# Side-chain swaps in a nanobody designed against a MIP18 family-like protein

The target was a MIP18 family-like domain-containing protein from unclassified Candidatus Omnitrophota.

Target sequence: MGTQLTREDVIAVAKQCFDPEIPVNIWDLGLIYDIDIPSGSDDVHIKMSLTSKACPAAQQIPEMLRSKLKVSGKTREIKIDLVFDPVWTPERISAEGKKKLGLLEE

Starting nanobody, numbered sequentially along the chain: QVQLVESGGGLVQVGGSLRLSCVVSGSVSYLFLMGWYRQAPGKRREMVADIFTNGYTKYAGSVKGRFTISRDNAKKTSYLQMNNVKPEDTGVYYCRLISGDSYWGQGTQVTVSS

The predicted pose of the binder on its target:
């Protein structure tokens, strides 16, 4: 746990975070808009969104992500900005997420 | 107990119109996706239309421009307006809900007669 988090580490953690109303992790759902880890820094800055402003898990999802990042590696500060510009669309769902939701076209 | 009940199926002439409804009963907190699928005899169930909680829609190529999906969140209801129907549209139409789990209706028959 003493090493700086990488972008790949943040993605792996995001894949462990779920919206309880949608059976797909938040990375595959396309909720992570930006990951910024300044060179040589223990800080992690994340921009993320939700499937709508009315999502009942709006408070729980960012806190779940923050908590899991804190135990995954060396961090000083984790900033998570919840943004709604651009608005989330289902086109952001990964191929794996679409497969899990039964939305993958053949 | 979440249940999906389709209605509005039946016999329709080629070129005609039909409107299907799907009402969700039971306690649900977030209607993420409501959709319509169909299955003809001897064929796989295929997607017809999806509508997401934020209003974004997707259609199968075979129905685009002819069918319209809509939803009324207050009534927990989705609608499939089927216009200019073709014999290929014959099948059992199932509504779908994603809200925590994925739920399906029992289906309603649509038969397009020439």
């Amino acid at each position: 746990m003493g090493t700086q988090l990488t972008r790949e580490d943040v993605i792996a953690v995001a894949k462990q975070c779920f919206d309880p109303e949608i059976p797909v992790n938040i990375w595959d759902l396309g909720l992570i808009y930006d990951i910024d880890i300044p060179s040589g820094s223990d800080d992690v800055h994340i921009k993320m969104s939700l499937t709508s402003k009315a999502c009942p898990a709006a408070q729980q999802i960012p806190e779940m992500l923050r908590s899991k990042l804190k135990v995954s590696g060396k961090t000083r500060e984790i900033k998570i900005d919840l943004v709604f510009d651009p608005v989330w669309t289902p086109e952001r769902i990964s191929a794996e997420g679409k497969k899990k939701l039964g939305l993958l076209e053949e | 107990q979440v249940q999906l009940v389709e209605s509005g199926g039946g016999l329709v002439q080629v070129g005609g119109s039909l409107r299907l409804s799907c009402v969700v009963s039971g306690s649900v907190s977030y209607l993420f996706l409501m959709g319509w699928y169909r299955q003809a005899p001897g064929k796989r169930r295929e997607m017809v239309a999806d509508i997401f909680t934020n209003g974004y829609t997707k259609y199968a190529g075979s129905v685009k421009g002819r069918f319209t999906i809509s939803r009324d969140n207050a009534k927990k209801t989705s609608y499939l307006q089927m216009n200019n129907v073709k014999p290929e549209d014959t099948g059992v139409y199932y509504c779908r809900l994603i809200s925590g789990d994925s739920y399906w209706g029992q289906g309603t028959q649509v038969t397009v007669s020439s």

All structures and binding effects described here were predicted by computation, and none was measured.

## The CDR2 contact with target residues 89 to 91

The first variant carried leucine in place of binder Tyr56, which had packed against target Thr89, Pro90 and Glu91 and hydrogen-bonded to Glu91. Its predicted grip was looser than that of the starting design, which remained the reference, the best design so far. Leucine touched only Pro90, suggesting that the ring's breadth, its hydroxyl or both mattered.

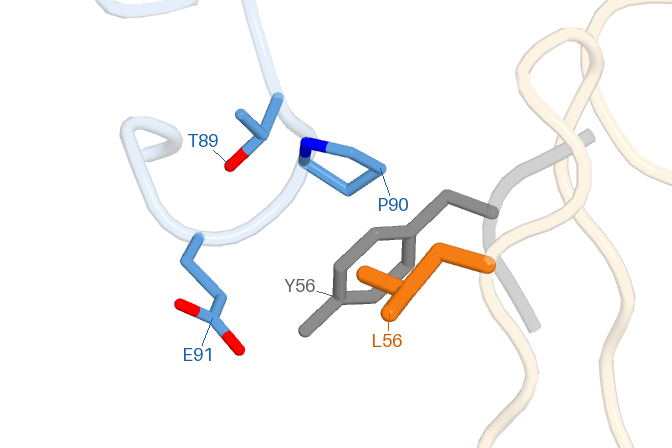
Leucine (orange) in place of binder Tyr56 (gray), with target Thr89, Pro90 and Glu91 (blue). Each close-up shows one of several predicted models, with close polar atoms joined by dashes; the description keeps to bonds found in a majority of the models.

## Nonpolar contacts of CDR1 and CDR3

Tyrosine was tried in place of CDR1 Phe32, which had rested against target Ile22, Thr51 and Trp88. With this swap, predicted binding was greatly weakened. The complex could not be modelled reliably, though a hydroxyl may be hard to accommodate in such largely nonpolar surroundings.

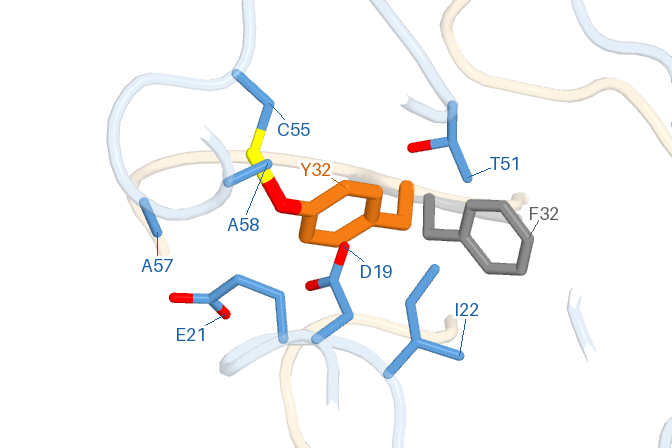
Tyrosine in place of binder Phe32, with target Glu21, Ile22, Thr51 and Cys55.

Arginine in place of Phe32 put a flexible, charged side chain at the same site. It likely made the nanobody a much looser binder than the reference. Again no dependable arrangement emerged, and the cost of burying a charge was a plausible cause.

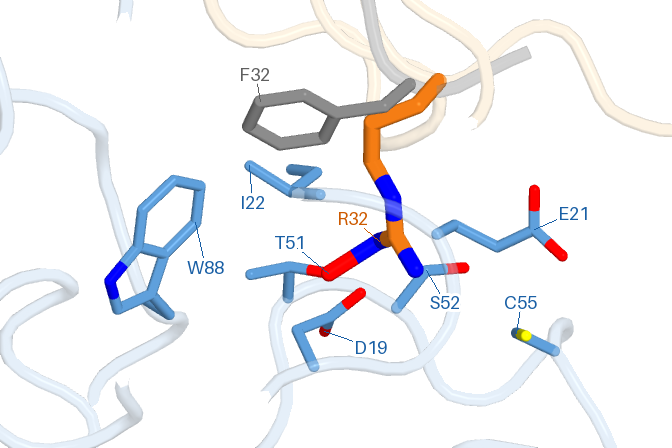
Arginine in place of binder Phe32, with target Ile22, Thr51 and Trp88.

The next variant had threonine in place of CDR3 Ile98, which had contacted target Pro23 and Leu101. The modelled interaction lost strength against the reference. Threonine only grazed Leu101, probably because it was too short and polar to cover these hydrophobic residues.

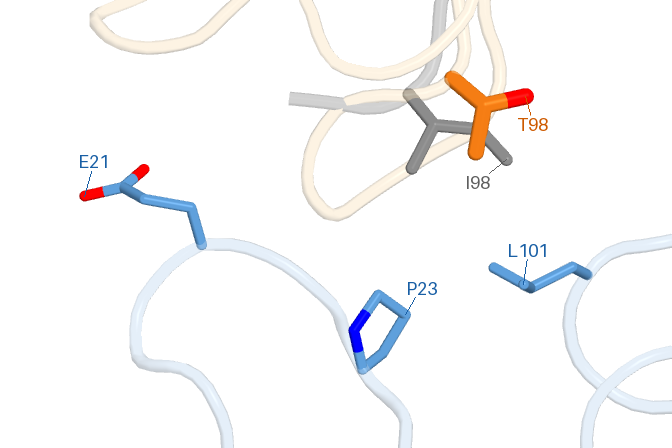
Threonine in place of binder Ile98, with target Pro23 and Leu101.

Arginine was introduced in place of CDR1 Leu33, which had leaned on target Leu103. Bearing this swap, the nanobody was predicted to bind far less strongly. Its placement on the target was uncertain, but a long, charged side chain presumably made a poor partner for leucine.

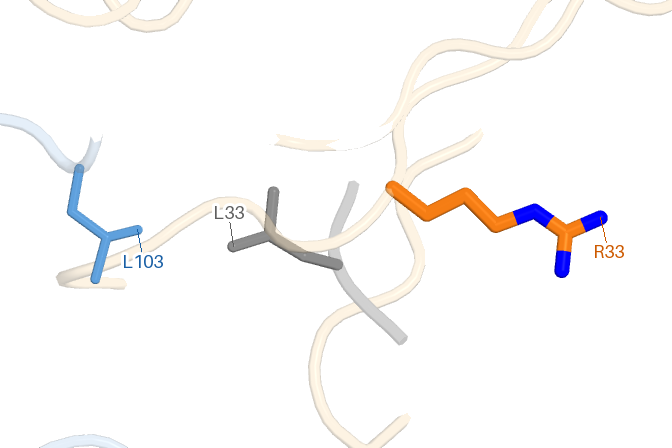
Arginine in place of binder Leu33, with target Leu103.

## Around target Trp88

Phenylalanine was evaluated in place of CDR2 Asn54, which had hydrogen-bonded to the backbone of target Trp88. This variant was computed to bind more weakly than the reference. The ring lay against target Ser52, which apparently did not make up for the lost hydrogen bond.

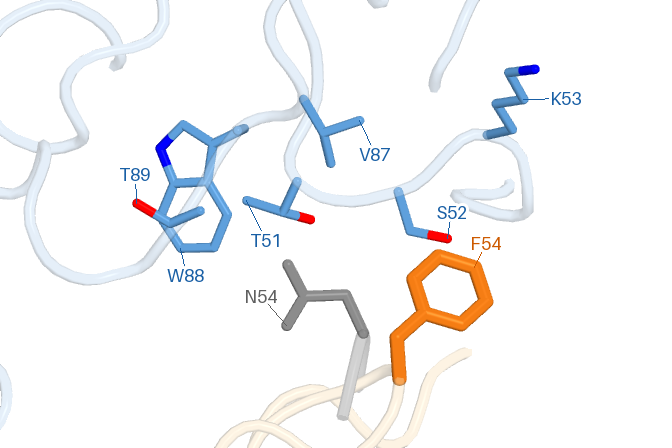
Phenylalanine in place of binder Asn54, with target Ser52, Val87 and Trp88.

Methionine in place of CDR2 Phe52 removed a ring that had touched target Pro90 and Leu103. The variant's predicted grip was much looser than before. Methionine contacted target Trp88 and Pro90, and binder Asn54 and Arg96 gained contacts. However, binder Leu33 parted from target Leu103, binder Tyr37 lost its hydrogen bond to target Gly102, and binder Tyr56 stopped packing against target Glu91. The rigid ring may therefore have helped seat its neighbours.

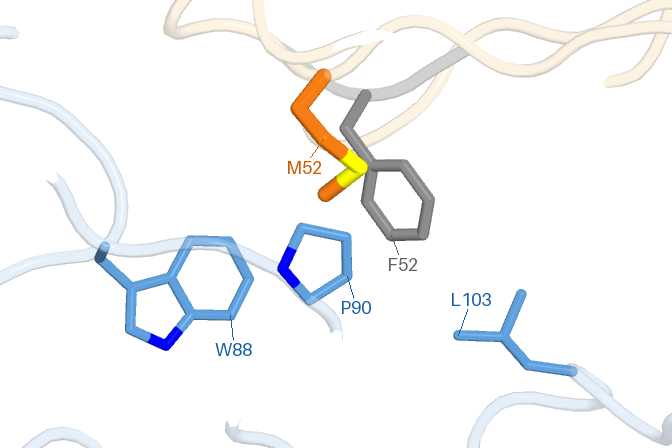
Methionine in place of binder Phe52, with target Trp88, Pro90 and Leu103.

Valine in place of binder Phe32 set a small branched group where the ring had met target Ile22, Thr51 and Trp88. Introducing it into the reference sharply weakened predicted binding. No trustworthy structure resulted, but the loss suggested that the site needed size and shape as well as nonpolar character.

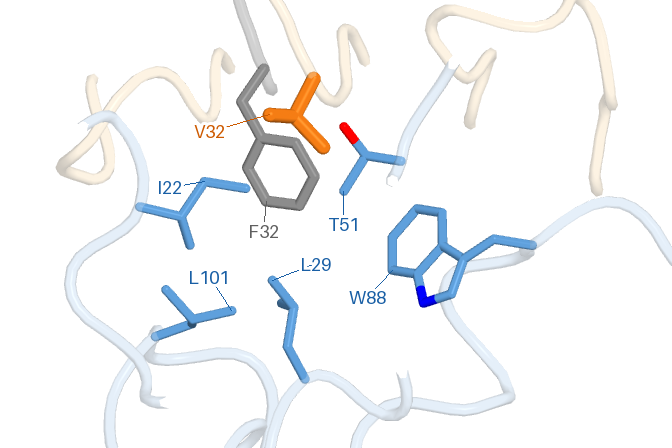
Valine in place of binder Phe32, with target Ile22, Thr51 and Trp88.

## The target loop from Glu21 to Pro23

Methionine was tried in place of CDR3 Gly100, whose backbone had hydrogen-bonded to that of target Glu21. The swap likely made the nanobody a tighter binder, and this variant became the reference. Methionine lay along target Glu21, Ile22 and Pro23, probably covering surface that glycine had left open. Binder Tyr30 also reached target Ile22, binder Ile98 reached target Leu103, and binder Arg96 took over from framework Tyr37 in bonding to the backbone of target Gly102.

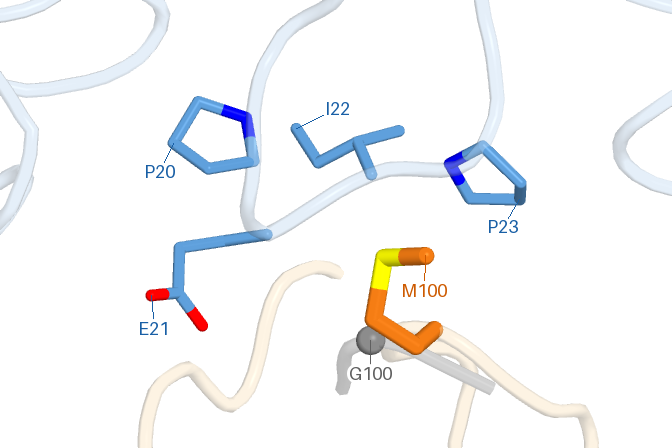
Methionine in place of binder Gly100, with target Glu21, Ile22 and Pro23.

With Met100 carried forward, isoleucine was put in place of binder Phe32, still the partner of target Ile22, Thr51 and Trp88. The modelled interaction lost strength against the new reference. The nanobody shifted, and isoleucine met target Leu101 and Leu103 instead. Despite new packing by binder Tyr30 and Phe52, CDR1 lost hydrogen bonds to target Glu21 and Thr51, suggesting that the ring had held this loop in register.

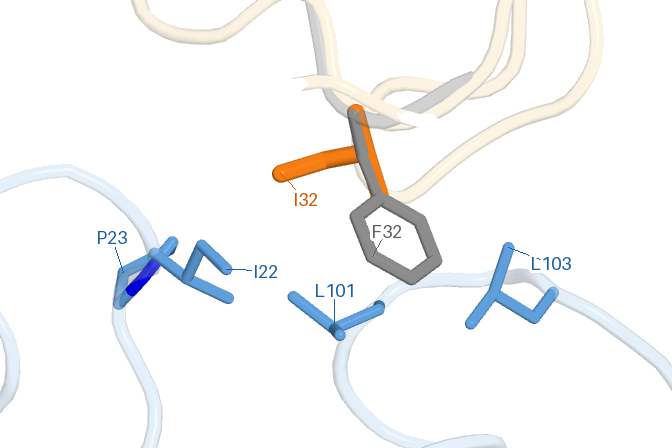
Isoleucine in place of binder Phe32, with the earlier binder overlaid on the new pose beside target Ile22, Leu101 and Leu103.

## CDR2 beside target residues 88 to 91

Leucine in place of binder Tyr56 was tested on the Met100 reference, where tyrosine touched target Thr89 and Pro90 and hydrogen-bonded to Glu91. With this swap, the nanobody was expected to bind less strongly. Leucine kept only Thr89. On both backgrounds it gave up packing and the hydrogen bond together, so their contributions could not be separated.

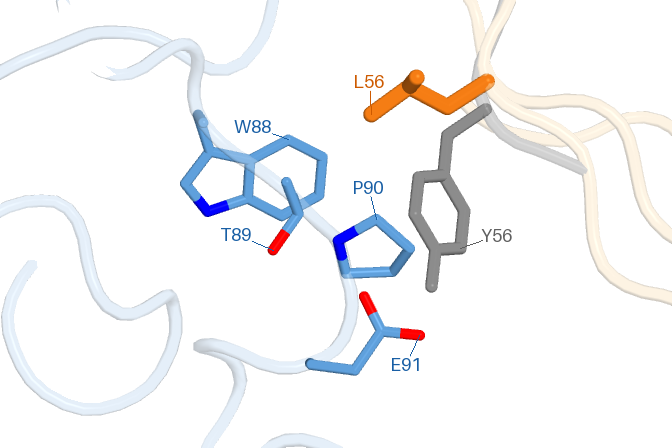
Leucine in place of binder Tyr56, with target Trp88, Thr89, Pro90 and Glu91.

Threonine was evaluated in place of binder Asn54, which had touched target Ser52 and bonded to the Trp88 backbone. Predicted binding was weaker than for the reference. Threonine merely brushed target Thr51 and Trp88, and binder Phe52 lost contact with Trp88. Polarity alone seemed insufficient without the reach and geometry of asparagine's amide.

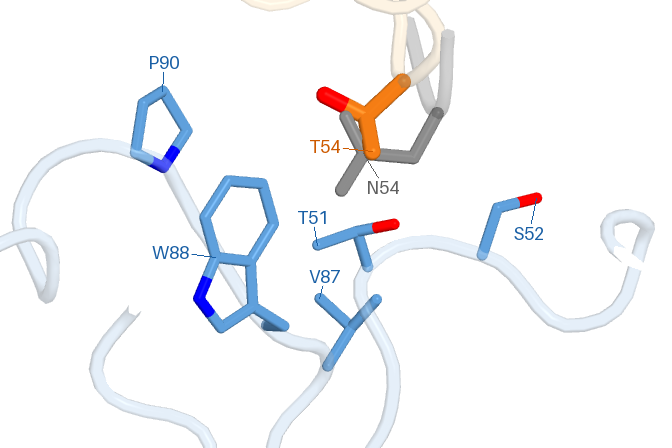
Threonine in place of binder Asn54, with target Thr51, Ser52 and Trp88.

## The base of CDR3

Lysine in place of binder Arg96 kept the charge of a residue that had hydrogen-bonded to the backbone of target Gly102. The predicted grip was about as tight as before, and the reference kept arginine. Lysine made only glancing contact with target Leu101 and Gly102, so that particular hydrogen bond appeared dispensable.

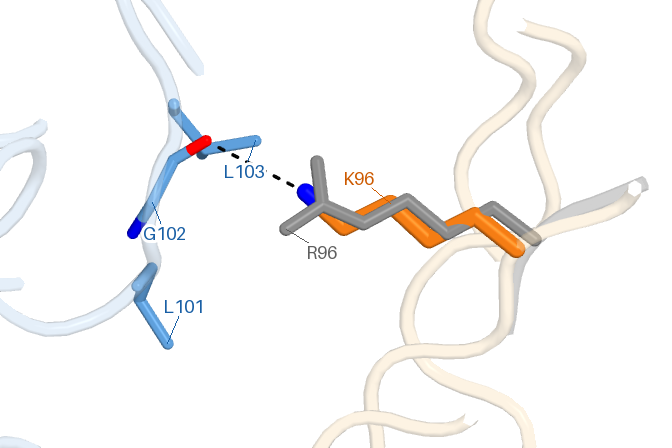
Lysine in place of binder Arg96, with target Leu101, Gly102 and Leu103.

Proline in place of Arg96 put a cyclic residue at the same position facing target Gly102. When it was introduced, computed binding was greatly weakened. No reliable complex was obtained. Besides removing a long, charged side chain, proline may have distorted the strand leading into CDR3.

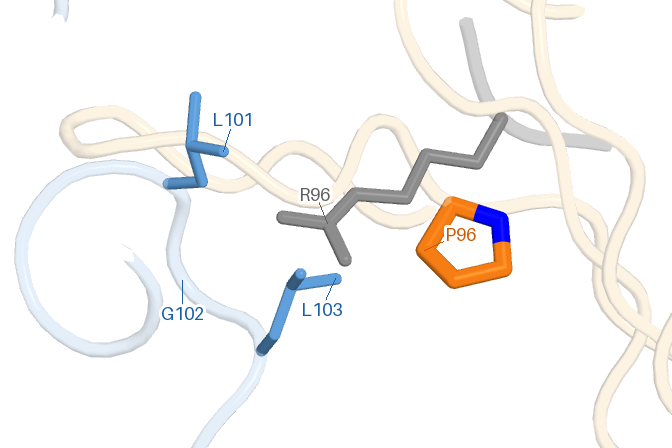
Proline in place of binder Arg96, with target Leu101, Gly102 and Leu103.

## Around target Thr51 and Ser52

Tyrosine in place of binder Phe32, the ring against target Ile22, Thr51 and Trp88, was next tested alongside Met100. It likely made the nanobody a far looser binder than the reference. Tyrosine kept Ile22 and Thr51 but not Trp88, and binder Tyr30 lost target Ile22. These modest changes did not fully explain so large a loss, and burial of the hydroxyl may have contributed.

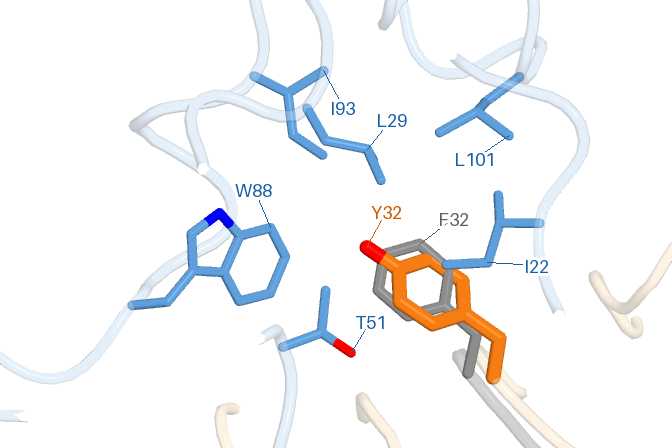
Tyrosine in place of binder Phe32, with target Ile22, Thr51 and Trp88.

Isoleucine was tried in place of CDR2 Thr53, which had lightly touched target Thr51 and Ser52. The modelled interaction gained strength, and this variant, carrying Ile53 and Met100, became the reference. Isoleucine packed against Ser52, probably because it kept threonine's branched shape while reaching farther.

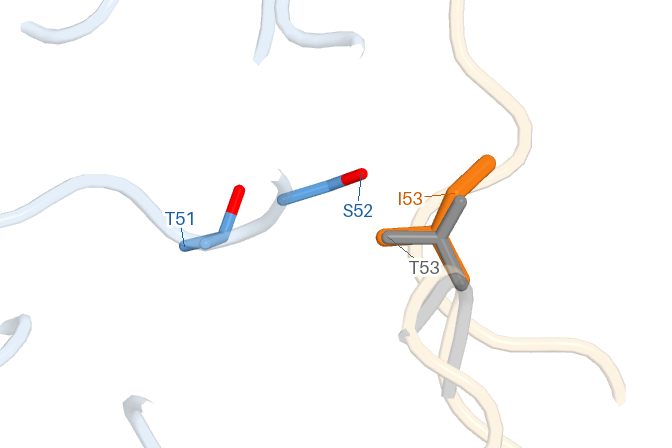
Isoleucine in place of binder Thr53, with target Thr51 and Ser52.

## The backbone of target Gly102

Glycine in place of binder Arg96 removed the side chain at the position bonded to target Gly102. Bearing this swap, the nanobody was predicted to bind less strongly than the reference. Glycine made no lasting target contact, although binder Phe52 gained one with target Leu103. Since lysine had been tolerated, the loss may have reflected missing length or charge, or a more flexible backbone.

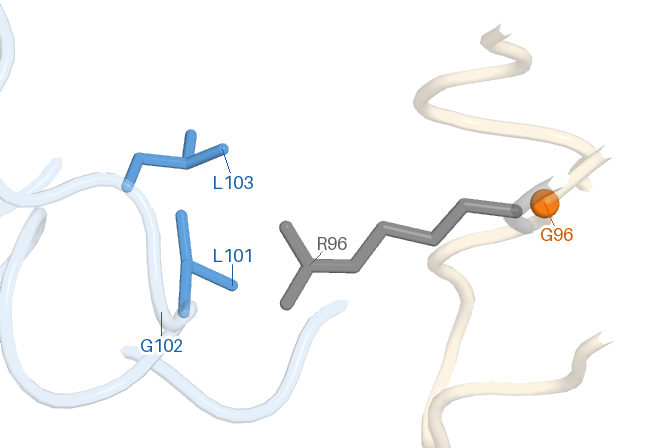
Glycine in place of binder Arg96, with target Leu101, Gly102 and Leu103.

## The whole interface

The best design combined isoleucine in place of Thr53 with methionine in place of Gly100. It was predicted to bind far more strongly than the starting nanobody, and its interface was modelled with confidence.

Final sequence: QVQLVESGGGLVQVGGSLRLSCVVSGSVSYLFLMGWYRQAPGKRREMVADIFINGYTKYAGSVKGRFTISRDNAKKTSYLQMNNVKPEDTGVYYCRLISMDSYWGQGTQVTVSS

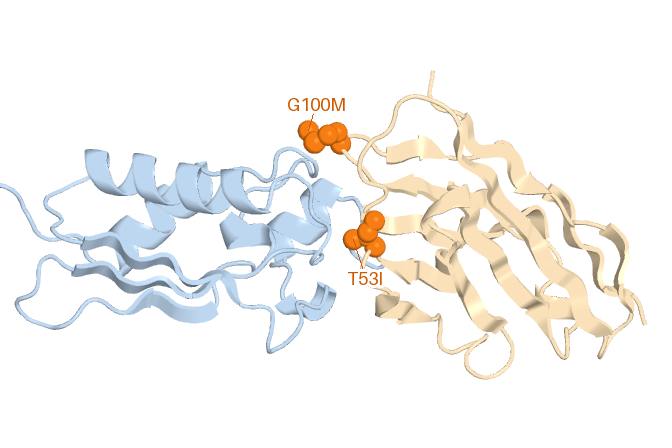
The final complex, with the target pale blue, the binder pale orange, and the Ile53 and Met100 side chains as orange spheres.

The predictions favored a largely nonpolar interface built around binder Phe32, which met target Ile22, Thr51 and Trp88 and outperformed every replacement tried. They also favored aromatic rings at binder positions 52 and 56 beside target Pro90, and hydrophobic side chains at 33 and 98 facing the target's Leu101 and Leu103 patch. Binder Tyr30 made broad contact but was never varied.

Among the binder's polar residues, position 54 did best with asparagine bonding to the target backbone, and position 96 with a long, positive side chain, either arginine or lysine. Both predicted gains came from larger nonpolar side chains at sites with little packing: Ile53 against target Ser52, and Met100 along target Glu21 to Pro23, with its backbone hydrogen bond to Glu21 present in the final model.

The predictions disfavored arginine at binder positions 32 and 33, an added hydroxyl at 32, non-aromatic replacements at 32, 52 and 56, threonine or phenylalanine at 54, threonine at 98, and glycine or especially proline at 96.